The binder covers a mostly helical surface of an Hpt domain-containing protein from Idiomarina, where small and aliphatic side chains form a hydrophobic patch with polar and charged neighbours. All structures and binding effects here are model predictions, so experiments might show something different.

Target sequence: MNEMTDCLMNFQRGLRHCDGQVNIYQAVLKAFCEQYANRLCQHHSIASDGLYQELHALKGLSATIGAQSLSELTESAFKNWTSMSDDSRIKALDSIQFELSKVLDEIKEYLTQNN

Starting nanobody, numbered sequentially rather than by an antibody scheme: EVQLVESGGGLVQPGGSLRLSCAASGFTFSSAYMGWFRQAPGQEREFVALITSDGSFTDYEDSAKGRFTISRDNAKNTVYLQMNSLKPEDTGVYFCAALRFSGDTYRLHIYWGQGTQVTVSS

Every substitution is in the binder and is judged against the baseline, the best design so far.

## Step 1: positions 53, 99, 101, 106

Serine 53 to glycine, leucine 99 to proline, phenylalanine 101 to arginine and tyrosine 106 to methionine are together predicted to be strongly affinity-reducing. In CDR3, Phe101 rests on target Val28, Gly60, Leu61 and Thr64, probably a poor home for a charge. No reliable pose emerges to test that idea.

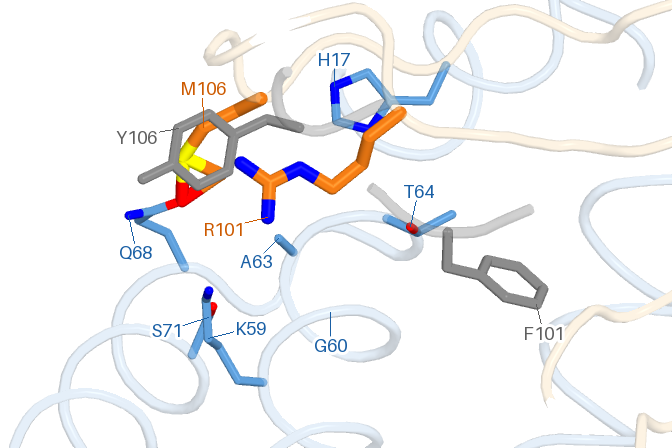
Tyrosine 106 to methionine and phenylalanine 101 to arginine, with old side chains gray, new ones orange and target residues, including His17 and Thr64, blue. Only one of the repeated predictions is pictured each time, with dashes for its possible hydrogen bonds; the discussion ignores those that don't recur across predictions.

## Step 2: position 57

When phenylalanine 57 to leucine is applied, binding should weaken sharply. This CDR2 ring lies against target Lys30, Ala31 and Glu34. Leucine may cover that stretch less well in this setting, though its placement is uncertain.

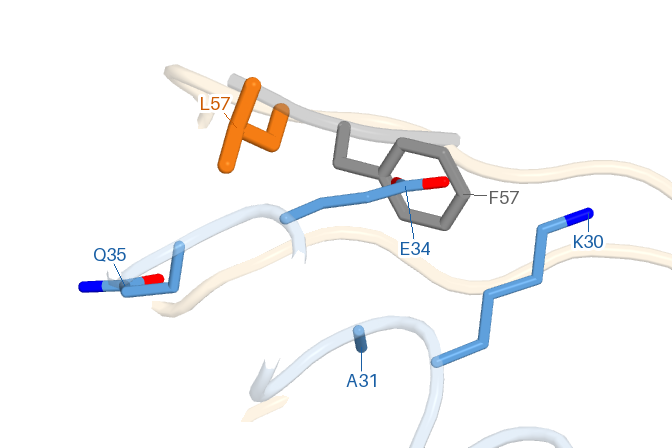
Phenylalanine 57 to leucine, with target Lys30, Ala31 and Glu34.

## Step 3: positions 53, 59, 101, 102

Changing serine 53 to asparagine, aspartate 59 to leucine, phenylalanine 101 to leucine and serine 102 to leucine hurts predicted binding. The new contacts are unresolved, but leucine cannot reproduce either Asp59's salt bridge to target Lys30 or Phe101's flat aromatic face.

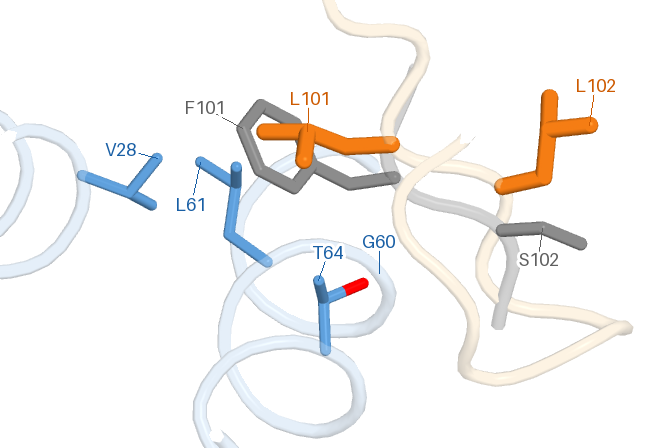
Phenylalanine 101 and serine 102 to leucine, with target Leu61 and Thr64.

## Step 4: position 33

Tyrosine 33 to valine is expected to yield a much looser binder. In CDR1, Tyr33 touches target Ala31 and Leu61 and hydrogen-bonds to Gln35. Valine lacks both the reach and the hydroxyl, which may explain why the variant finds no convincing pose.

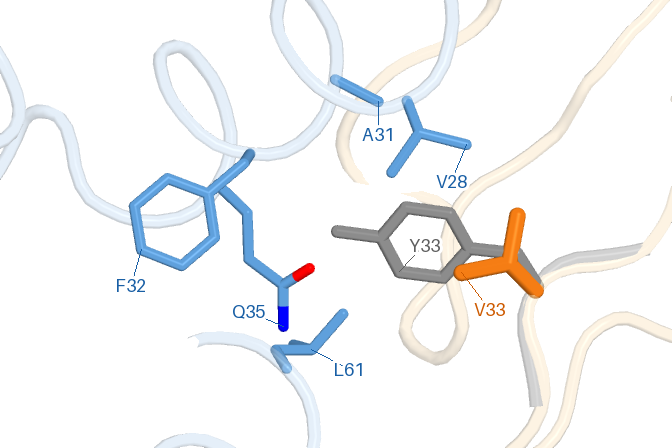
Tyrosine 33 to valine, overlaid on the baseline pose, with target Gln35 and Leu61.

## Step 5: positions 33, 57, 102, 103

The variant with tyrosine 33 to histidine, phenylalanine 57 to aspartate, serine 102 to isoleucine and glycine 103 to serine probably binds far less strongly. Both aromatic contacts with target Ala31 are altered, and Asp57 could repel target Glu34. Without a dependable structure, blame cannot be divided.

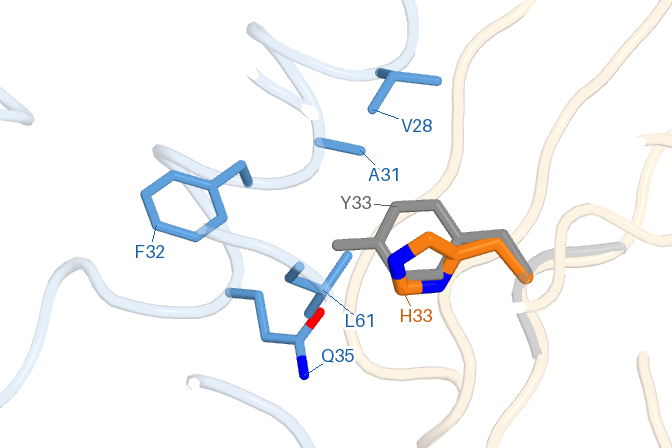
Tyrosine 33 to histidine, overlaid on the baseline pose, with target Ala31 and Gln35.

## Step 6: positions 33, 101, 102, 108

With tyrosine 33 to threonine, phenylalanine 101 to histidine, serine 102 to tyrosine and leucine 108 to serine, the modelled hold loosens greatly. Side chains covering target Leu61 and Cys18 become smaller and more polar, plausibly costing hydrophobic burial. The resulting geometry is unclear.

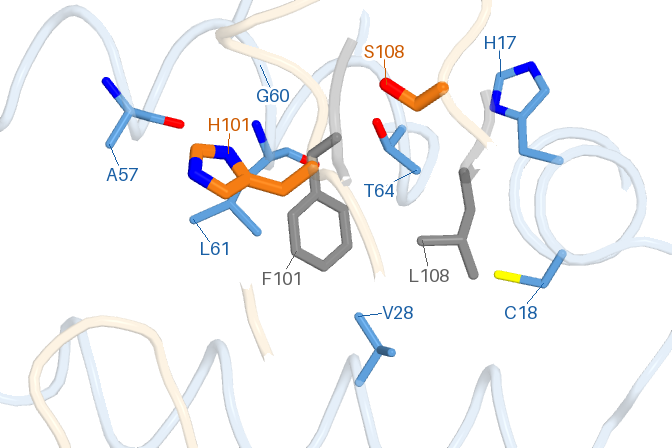
Phenylalanine 101 to histidine and leucine 108 to serine, overlaid on the baseline pose, with target Cys18 and Leu61.

## Step 7: position 31

Serine 31 to aspartate is predicted to be strongly affinity-enhancing. Ser31 in CDR1 has no stable partner, whereas Asp31 sits against target His56 and Ala57, hydrogen-bonding to the histidine and the alanine's backbone. The longer side chain, a good acceptor, seems to supply a new polar anchor.

Binder Tyr33 also gains a hydrogen bond to the backbone of target Phe32, while binder Phe37 and Asp59 lose their packing against target Ile24 and Lys30, respectively. This becomes the baseline.

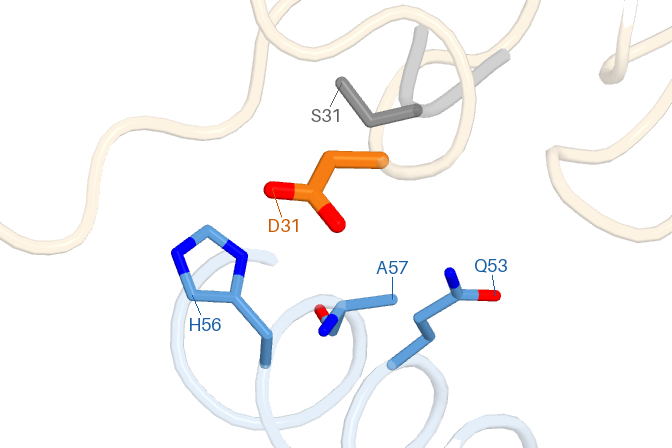
Serine 31 to aspartate, with target Gln53, His56 and Ala57.

## Step 8: positions 31, 33, 57, 108

When aspartate 31 to leucine, tyrosine 33 to phenylalanine, phenylalanine 57 to arginine and leucine 108 to isoleucine are applied, binding should weaken greatly. No trustworthy pose results. One likely cost is that neither new CDR1 side chain can form hydrogen bonds.

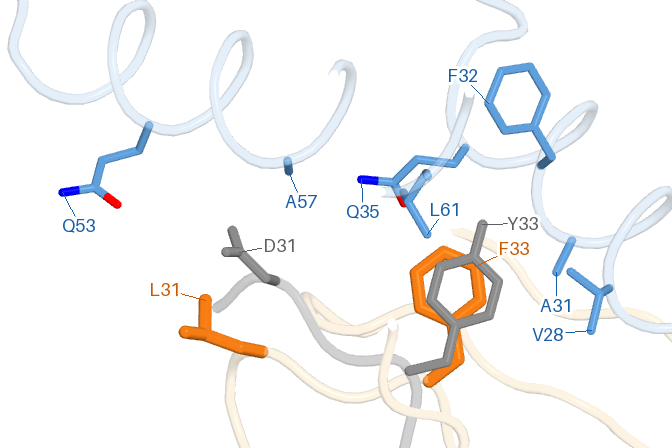
Tyrosine 33 to phenylalanine and aspartate 31 to leucine, with target Gln35 and Ala57.

## Step 9: position 57

The phenylalanine 57 to leucine change, now alongside Asp31, badly hurts predicted binding. The ring that meets target Ala31 and Glu34 is gone, and the binder cannot be placed reliably. Asp31 apparently does not compensate.

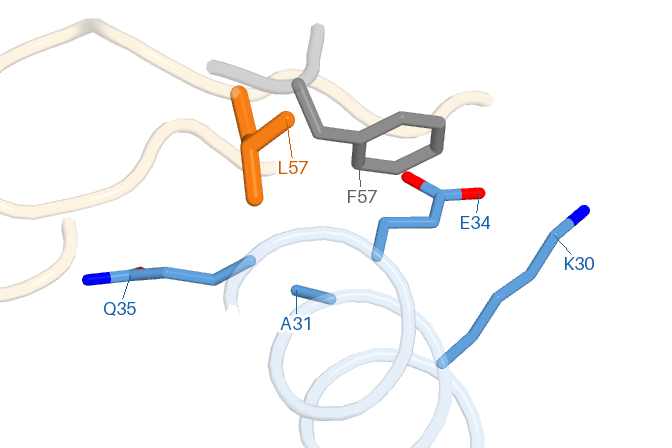
Phenylalanine 57 to leucine, with target Ala31, Glu34 and Gln35.

## Step 10: position 108

Leucine 108 to valine should yield a much looser binder. Leu108 makes a backbone-to-backbone hydrogen bond with target His17 and leans on Cys18, whereas Val108 simply rests against target His17 and Thr64. Binder Asp31, Tyr33 and Ser53 each lose a hydrogen bond too, suggesting a wider disturbance that new framework contacts do not offset.

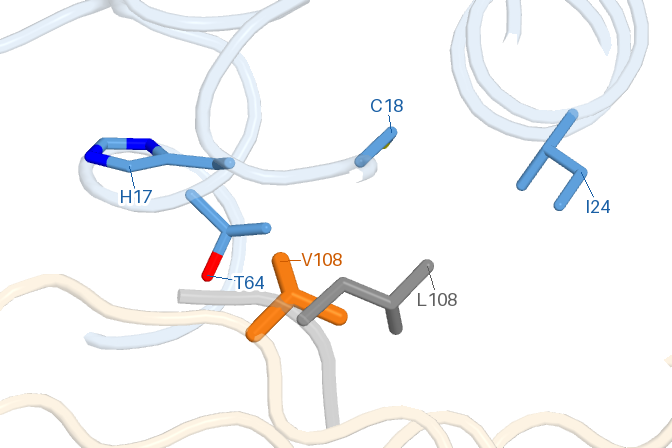
Leucine 108 to valine, with target His17, Cys18 and Thr64.

## Step 11: positions 31, 33, 107, 110

The variant with aspartate 31 to valine, tyrosine 33 to isoleucine, arginine 107 to tyrosine and isoleucine 110 to tyrosine probably binds far less strongly. In a shifted pose, Val31 gains a backbone hydrogen bond to target Gln35 but lacks the one to His56, and Ile33 misses target Leu61. Tyr107 trades a salt bridge with target Asp19 for contact with His17, while position 110 still only grazes target Ile24. Lost polar pairings may dominate.

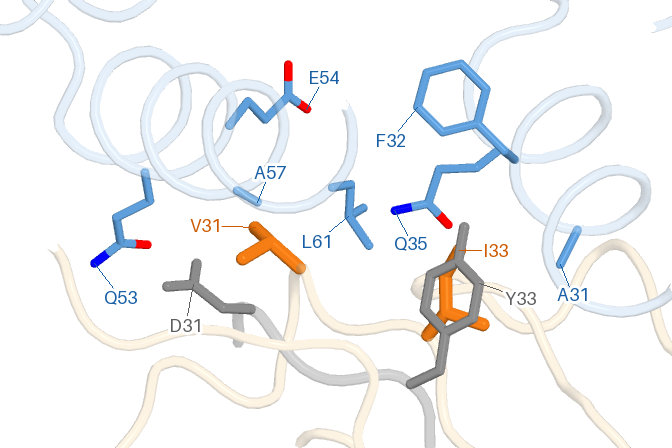
Tyrosine 33 to isoleucine and aspartate 31 to valine, with target Gln35, Gln53 and Ala57.

## Step 12: positions 33, 54, 103, 107

With tyrosine 33 to threonine, aspartate 54 to threonine, glycine 103 to alanine and arginine 107 to serine, the computed hold loosens sharply. Removing Asp54 could ease repulsion from target Glu54, but losing Tyr33's ring and Arg107's salt bridge plausibly costs more. The pose is undetermined.

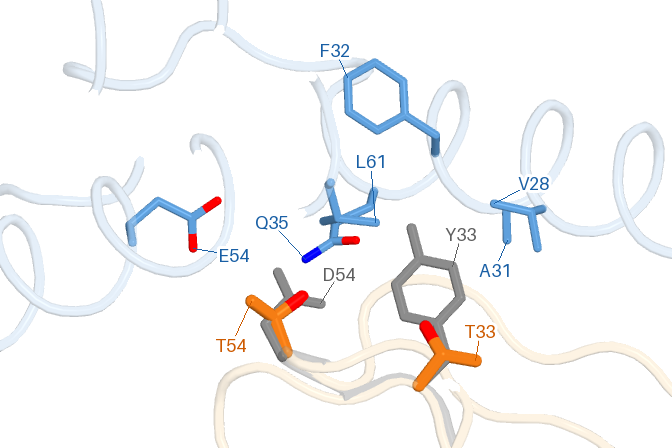
Tyrosine 33 and aspartate 54 to threonine, overlaid on the baseline pose, with target Gln35 and Glu54.

## Step 13: positions 52, 57, 103, 108

Threonine 52 to asparagine, phenylalanine 57 to leucine, glycine 103 to aspartate and leucine 108 to valine are together predicted to be affinity-enhancing. The binder shifts. Leu57 now covers target Ala31, Glu34 and Gln35, while Asn52 largely gives up threonine's contacts there. Val108 keeps the backbone bond to target His17 and the packing against Cys18. Asp103 has no steady partner, where glycine brushed the target.

Framework Phe37 gains contact with target Asn23 and Ile24, and framework Arg45 adds a backbone hydrogen bond to that asparagine. CDR1 loses its links to target His56, Ala31 and Phe32. Leu57 and Val108 each fared badly alone, so the new pose probably accommodates them, though no single substitution can take credit. All four enter the baseline.

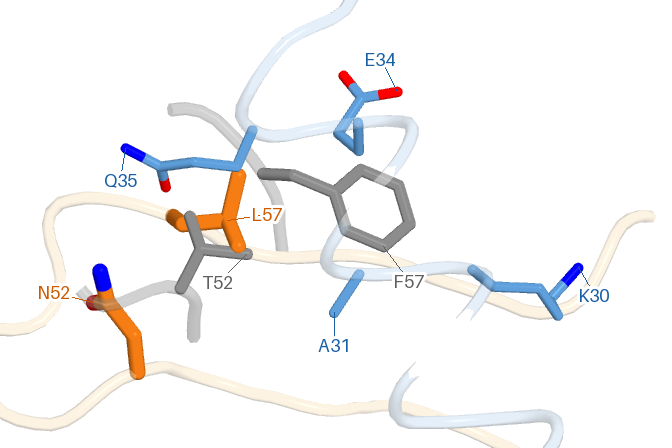
Phenylalanine 57 to leucine and threonine 52 to asparagine, with target Ala31, Glu34 and Gln35.

## Step 14: position 101

When phenylalanine 101 to proline is applied, binding should weaken severely. Proline removes the ring covering target Val28, Leu61 and Thr64 and may distort CDR3. With no credible pose, the two effects cannot be separated.

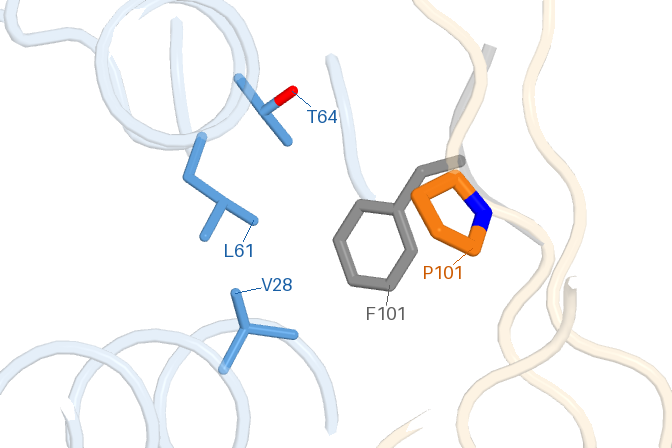
Phenylalanine 101 to proline, overlaid on the baseline pose, with target Val28, Leu61 and Thr64.

## Step 15: positions 59, 99, 106, 107

Changing aspartate 59 to arginine, leucine 99 to threonine, tyrosine 106 to isoleucine and arginine 107 to aspartate greatly hurts predicted binding. Arg59 might relieve repulsion near target Glu34, but Asp107 could turn the salt bridge with target Asp19 into repulsion. The modelled complex is too uncertain to tell.

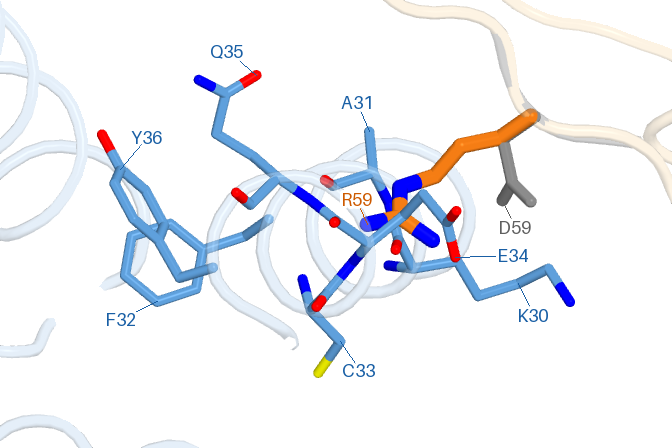
Aspartate 59 to arginine, overlaid on the baseline pose, with target Lys30 and Glu34.

## Step 16: positions 33, 59, 99, 110

Tyrosine 33 to proline, aspartate 59 to glycine, leucine 99 to proline and isoleucine 110 to asparagine should yield a far looser binder. Leu99 and Ile110 both cover target Ile24, so hydrophobic packing likely suffers, and the prolines may strain the backbone. No clear binding mode remains.

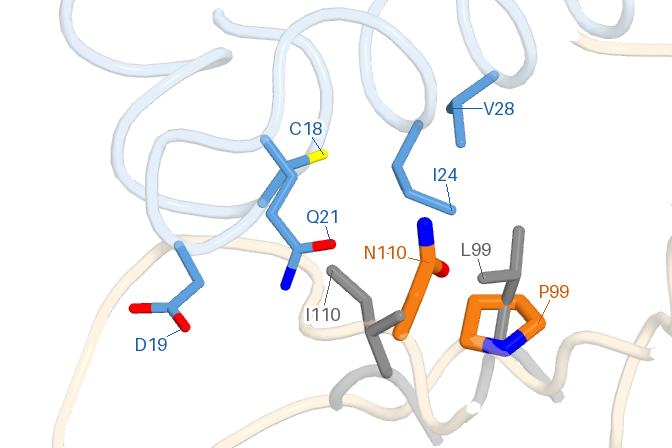
Isoleucine 110 to asparagine and leucine 99 to proline, overlaid on the baseline pose, with target Cys18 and Ile24.

## Step 17: position 57

The leucine 57 to phenylalanine variant probably binds much less strongly. The restored ring keeps target Ala31 and Glu34 but touches Lys30 instead of Gln35. Binder Phe37, Phe47 and Ile110 lose contact with target Asn23, Lys30 and Cys18, respectively, suggesting that the larger side chain unsettles the shifted pose.

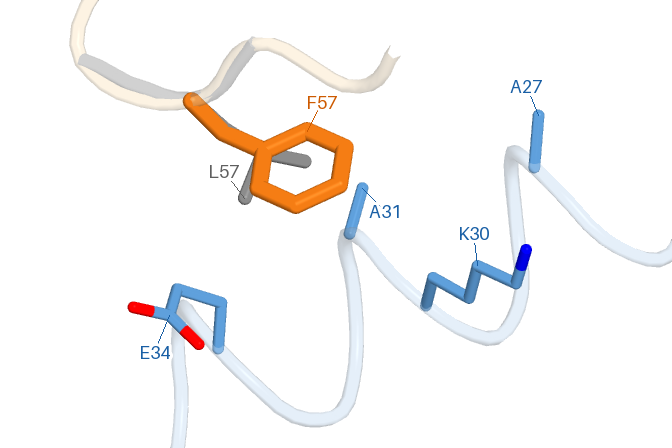
Leucine 57 to phenylalanine, the baseline overlaid on the new pose, with target Lys30, Ala31 and Glu34.

## Step 18: position 99

With leucine 99 to phenylalanine, the predicted hold loosens drastically. Leu99 nestles against target Ile24, where a ring may be too bulky, although there is no firm pose to confirm crowding.

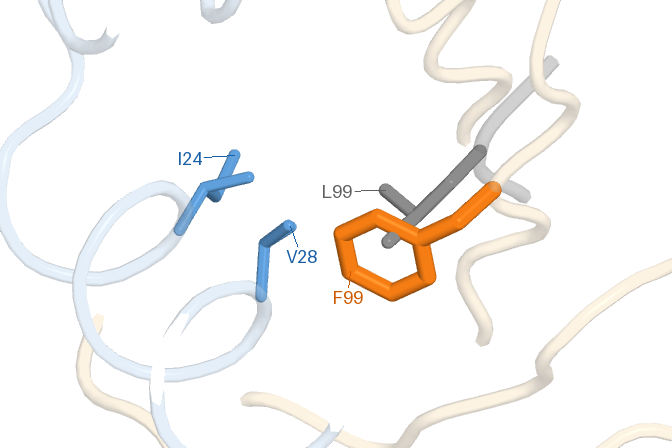
Leucine 99 to phenylalanine, with target Ile24 and Val28.

## What the predictions favor

The best design comes from step 13, carries Asp31, Asn52, Leu57, Asp103 and Val108, and is predicted to bind far better than the start.

Final sequence: EVQLVESGGGLVQPGGSLRLSCAASGFTFSDAYMGWFRQAPGQEREFVALINSDGSLTDYEDSAKGRFTISRDNAKNTVYLQMNSLKPEDTGVYFCAALRFSDDTYRVHIYWGQGTQVTVSS

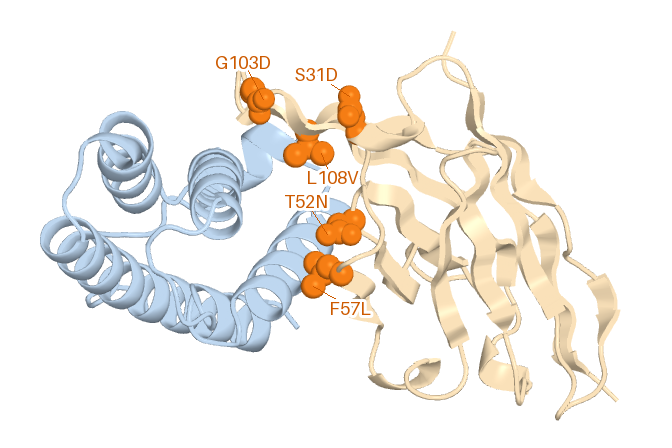
The final complex, target pale blue and binder pale orange, with side chains that differ from the start as orange spheres.

The predictions favor hydrophobic coverage from CDR3: aromatic Phe101 over target Val28, Leu61 and Thr64, and aliphatic Leu99 and Ile110 around target Ile24. Framework Phe37, Phe47 and Trp112 extend that coverage. Polar anchoring comes from the backbone bonds of Tyr106 and Val108 to target His17, and from positive Arg107 opposite target Asp19.

Other binder preferences depend on context. Asp31 and Tyr33 matter in the earlier pose but are not main contacts in the final one. Position 57 favors phenylalanine before the shift and leucine afterwards, and Val108 succeeds only in combination. The predictions argue against proline at 101, a bulky ring at 99 and, less certainly, polar replacements in the hydrophobic patch or loss of the charge at 107.